# A nanobody against a PepSY domain-containing protein from Enterococcus

Target sequence: MKRILIGLALLIIFGHTTVGHTASFMNSKKISISVEEAVSIFQTEYPNTDITSLELDRSFGKYYYEIEGVDDSIEYKLTIDAKNKKVKNKEQELLDVEDQGSEQKKIDFSTIISTKQASKIAINHIGKGKTTDWKLDKNLSTTYWEVTVKKIGKTSKVSIDAISGKVLAVEEDD

Starting nanobody, numbered sequentially along the chain: DVQLQESGGGLVQAGGSLRLSCAASGSILSFVTMGWWRQAPGKEREFVARIDDDGNTGLADSVKGRFTISIDSAENTLALQMNRLKPEDTAVYYCFAVWAEQYWGQGTQVTVSS

No binding measurements entered this account; every structure and outcome was predicted.

## The CDR2 arginine and CDR3 aromatics

The first design carried R50->F in CDR2. The original arginine hydrogen-bonded to the backbone of target T111 and I112 and lay against target I113. For this variant, the predicted affinity declined relative to the parent, the best design so far. No reliable binding mode emerged, probably because a phenyl ring could not replace the arginine's hydrogen bonds to the target loop.

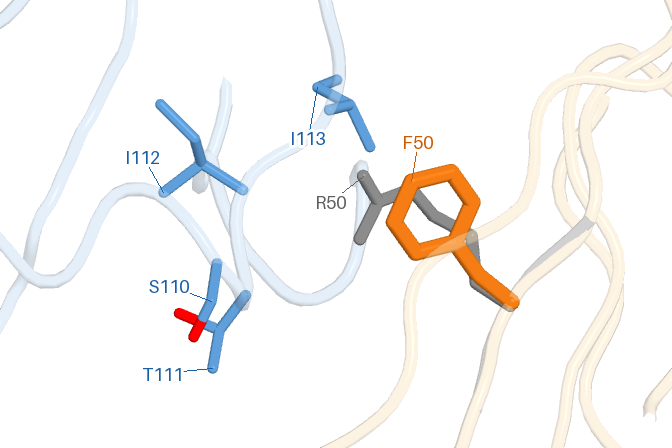
R50->F is shown beside target S110, T111, I112 and I113, with the old side chain gray, the new one orange and target residues blue. In every panel, a dashed line is a polar contact in that particular model; only those that persist from model to model count as bonds in the text.

F96->L altered a CDR3 residue that only grazed target S164. This variant was predicted to bind worse than the parent. It could not be placed confidently on the target, and the faint original contact did not explain the loss.

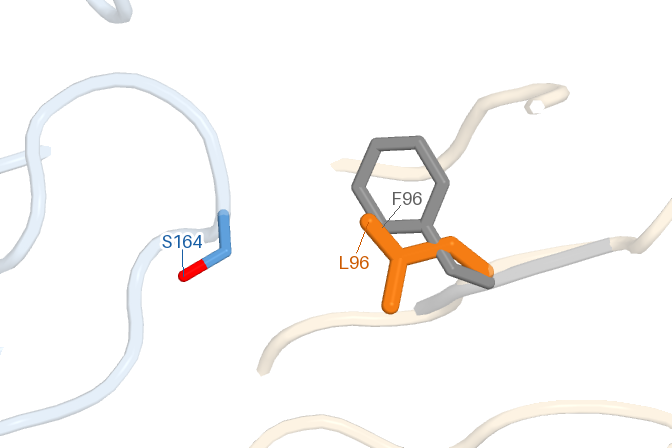
F96->L is shown beside target S164.

W99->Y changed a CDR3 residue that rested on target N124 and hydrogen-bonded to it through the binder's backbone. Modelling suggested better binding, and this design became the parent. Tyrosine kept the hydrogen bond without the packing, so the large indole appeared dispensable, although the contacts did not account for the gain.

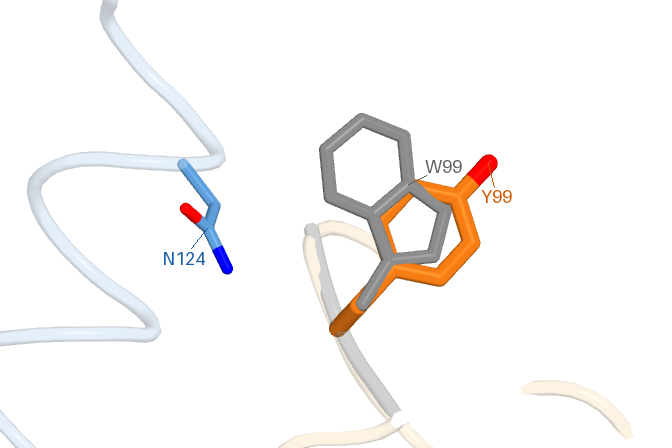
W99->Y is shown beside target N124.

## CDR1 and the target helix

M34->L replaced a CDR1 residue with no lasting target contact. With this mutation, binding was expected to drop sharply. No dependable complex was found. This position usually points into a nanobody's core, so a branched side chain may have disturbed the support beneath the loop.

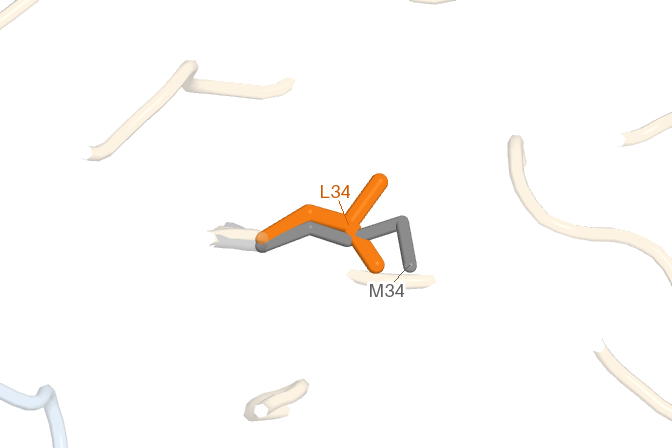
M34->L is shown with no target residue close enough to draw.

S30->R put a long, positive side chain at another CDR1 position lacking steady contact. Applied to the parent, it strongly disfavored predicted binding, and the binder's placement became uncertain. Repulsion from the lysines of the target helix was one possibility, but no contact demonstrated it.

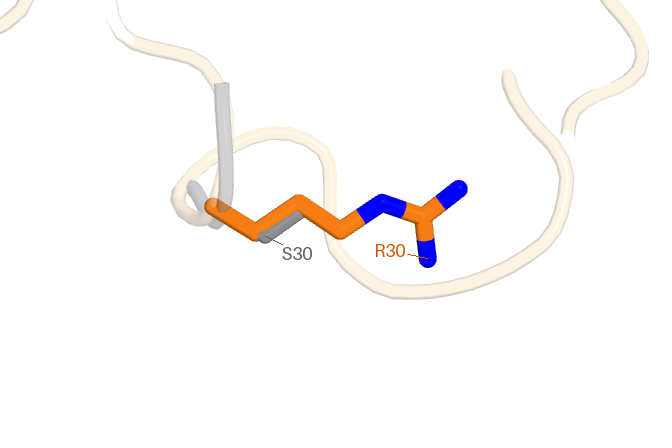
S30->R is shown with no target residue in drawing range.

V32->L enlarged a residue nestled against Q117, K120 and I121 of the target helix. In the predictions, the variant behaved as a severely compromised binder. It had no well-defined position on the target, suggesting that leucine was too long for a site that fitted valine.

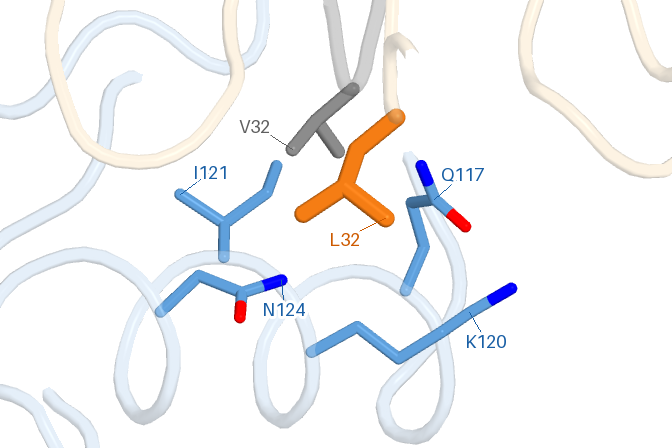
V32->L is shown with target Q117, K120, I121 and N124.

F31->L removed an aromatic ring that made no persistent contact with the target. For this variant, the computed affinity fell steeply, and no convincing complex formed. The ring may have shaped CDR1 from within, since interface contacts offered no explanation.

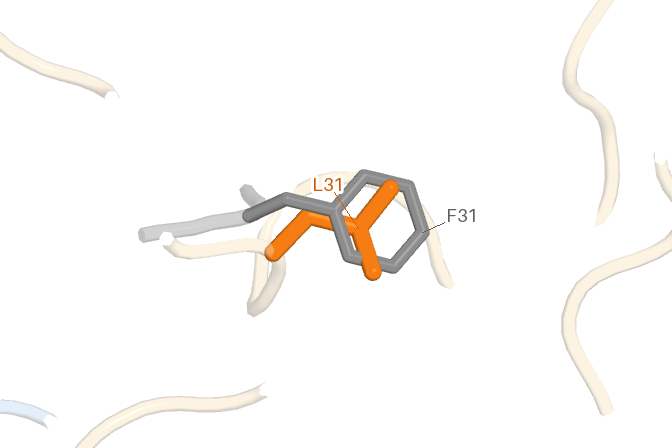
F31->L is shown without target residues, none being near enough.

V32->T kept the size and branching of the valine lying against target Q117, K120 and I121, but exchanged a methyl for a hydroxyl. The variant was predicted to bind far worse, with no reliable binding mode. Burying a hydroxyl there was probably costly. Together with the leucine result, this implied that both size and nonpolar character mattered.

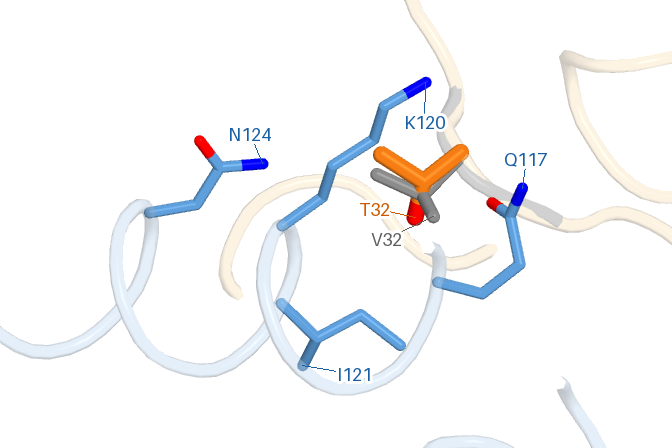
V32->T is shown with target Q117, K120, I121 and N124.

## Where CDR1 and CDR2 meet the target

T33->I/G58->A changed two residues that only brushed the target, at S164 and S110 respectively. Modelling suggested much better binding, and both mutations were carried forward. Binder I33 now packed against target I113 and Q117, while A58 still just reached target S110. A close approach between two negative residues, binder D61 and target D108, also disappeared. Added hydrophobic packing and reduced repulsion were plausible causes, but neither mutation was tested alone.

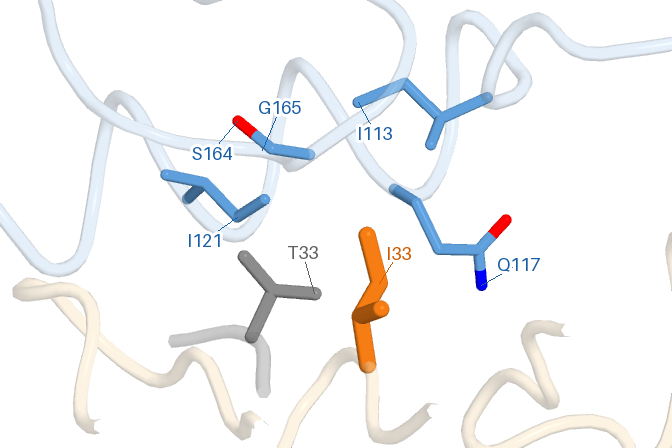
T33->I is shown with target I113, Q117, I121, S164 and G165.

I33->Q/R50->E made the residue against target I113 and Q117 polar, and reversed the charge of the arginine bonded to the backbone of target T111, I112 and I163. With both applied, binding was expected to go far down. The complex could no longer be modelled with confidence. Glutamate could not donate the arginine's hydrogen bonds, and glutamine probably suited the nonpolar patch poorly; either could have contributed.

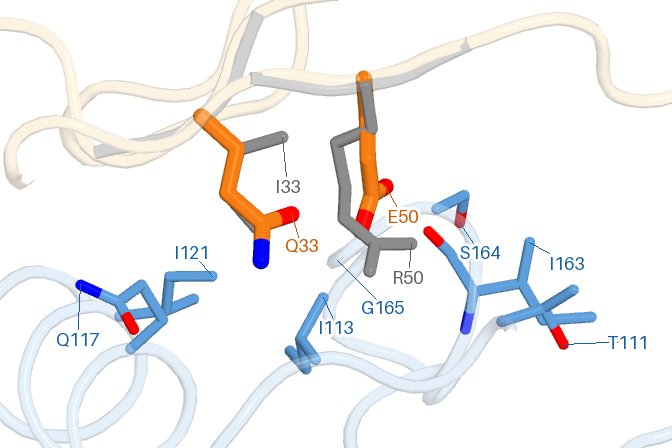
I33->Q/R50->E is shown with target residues including T111, I113, Q117 and I163.

## CDR3 and its partners across the interface

F96->D placed a small acid where the parent's phenylalanine now leaned on target S164. The mutation favored predicted binding and was retained. Aspartate only skimmed S164, while binder I33 lost its packing on target I113 and binder Q102 lost its hydrogen bond to S164. These contacts did not explain the gain. Because leucine had done worse here in an earlier parent, charge or polarity seemed a likelier cause than smaller size, perhaps through long-range attraction to target lysines.

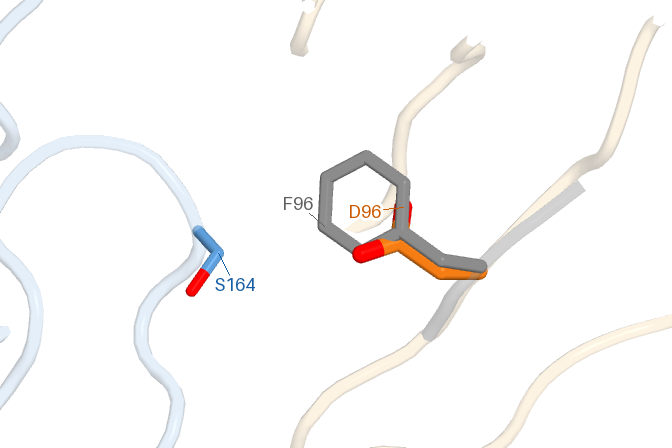
F96->D is shown beside target S164.

R50->A/A100->V truncated the arginine bonded to the backbone of target T111, I112 and I163. It also enlarged an alanine that touched target N124 and H125 and made a backbone hydrogen bond to H125. The variant behaved as a much weaker binder in the predictions and lacked a credible placement. Loss of the arginine's bonds fitted the other results at position 50, although crowding by valine could not be excluded.

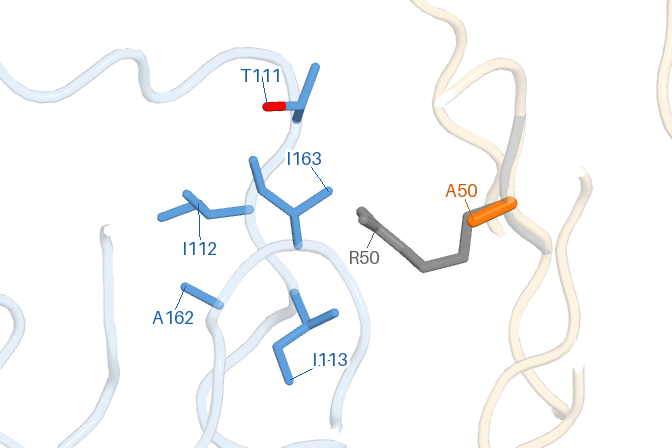
R50->A is shown with target T111, I112, I113, A162 and I163.

I33->A/Y99->F shortened the side chain against target Q117 and removed the hydroxyl from the tyrosine, which in this parent both packed against target N124 and bonded to it through the backbone. The predicted affinity declined greatly, leaving no trustworthy complex. Lost packing at position 33 was a plausible cause, but its effect could not be separated from that of the missing hydroxyl.

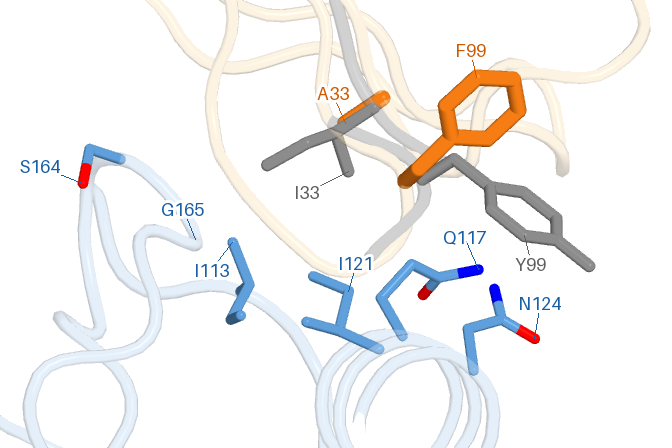
I33->A/Y99->F is shown with target residues including I113, Q117, I121 and N124.

L59->V/Q102->F changed a CDR2 residue in glancing contact with target T111 and a CDR3 residue lying along target K166. The variant was predicted to bind about as well as the parent, which was kept. The binder shifted, with F102 against target S164 and K166 and V59 making no steady contact. Binder I33 regained target I113 and binder E101 hydrogen-bonded to target H125, while binder A100 lost its packing on H125. These gains and losses apparently balanced.

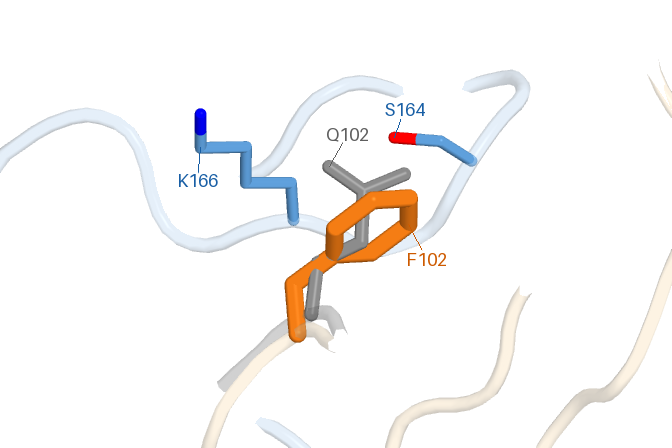
Q102->F is shown with target S164 and K166.

Y99->R/E101->Q replaced the tyrosine on target N124 and a glutamate that scarcely reached target H125. Modelling suggested essentially unchanged binding, so the parent again stood. Binder R99 kept the backbone hydrogen bond to N124 without the packing, Q101 had no stable contact, and A100 no longer packed against target H125. A bond made by the main chain could explain why such different side chains were tolerated at position 99.

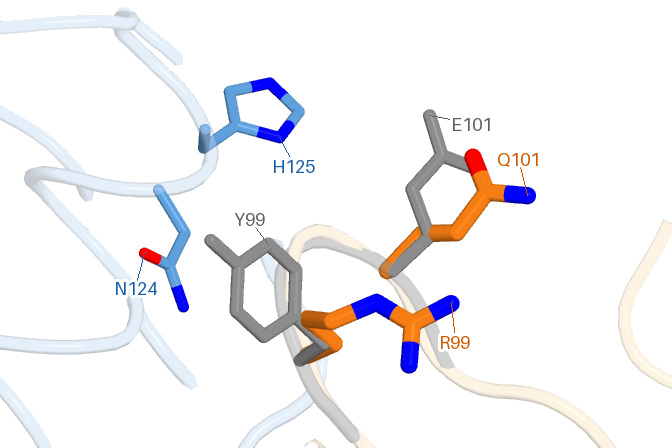
Y99->R/E101->Q is shown with target N124 and H125.

## The interface as a whole

The best design carried T33->I/G58->A/F96->D/W99->Y. Its interface was modelled with confidence, and it was predicted to bind far better than the starting nanobody.

Final sequence: DVQLQESGGGLVQAGGSLRLSCAASGSILSFVIMGWWRQAPGKEREFVARIDDDGNTALADSVKGRFTISIDSAENTLALQMNRLKPEDTAVYYCDAVYAEQYWGQGTQVTVSS

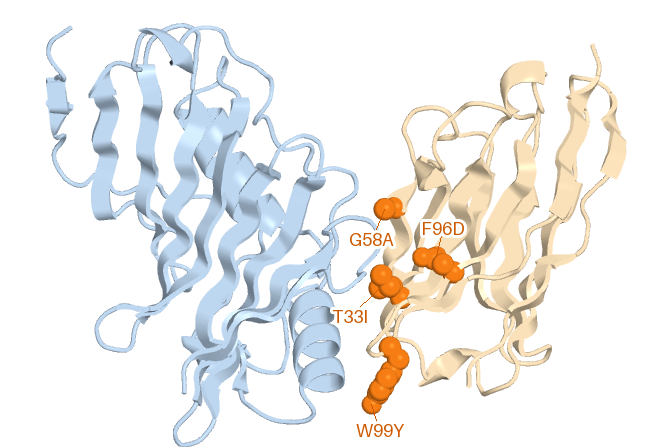
The final complex is shown with the target pale blue, the binder pale orange and the side chains that differ from the start as orange spheres.

The predictions favored a binder with arginine at position 50, hydrogen-bonding to the backbone of the target loops, and closely fitted nonpolar residues against the helix: valine at 32 and isoleucine at 33, the latter introduced together with alanine at 58. In CDR3 they favored aspartate at 96 and tyrosine over tryptophan at 99, with the backbone at 99 and 100 bonding to target N124 and H125.

Other modelled contacts were never varied. Binder D53 and D54 formed salt bridges with target K120 and K116 respectively, framework W37 and F47 covered target I163, and binder V98 met target I121 and G165.

Binder positions 59, 101 and 102 tolerated the paired changes tried. The predictions argued against replacing R50, making position 32 larger or polar, or placing leucine at 96, and less directly against a small or polar residue at 33. They also disfavored the mutations tried at S30, F31 and M34, a warning that a CDR1 residue without target contacts was not necessarily free to change.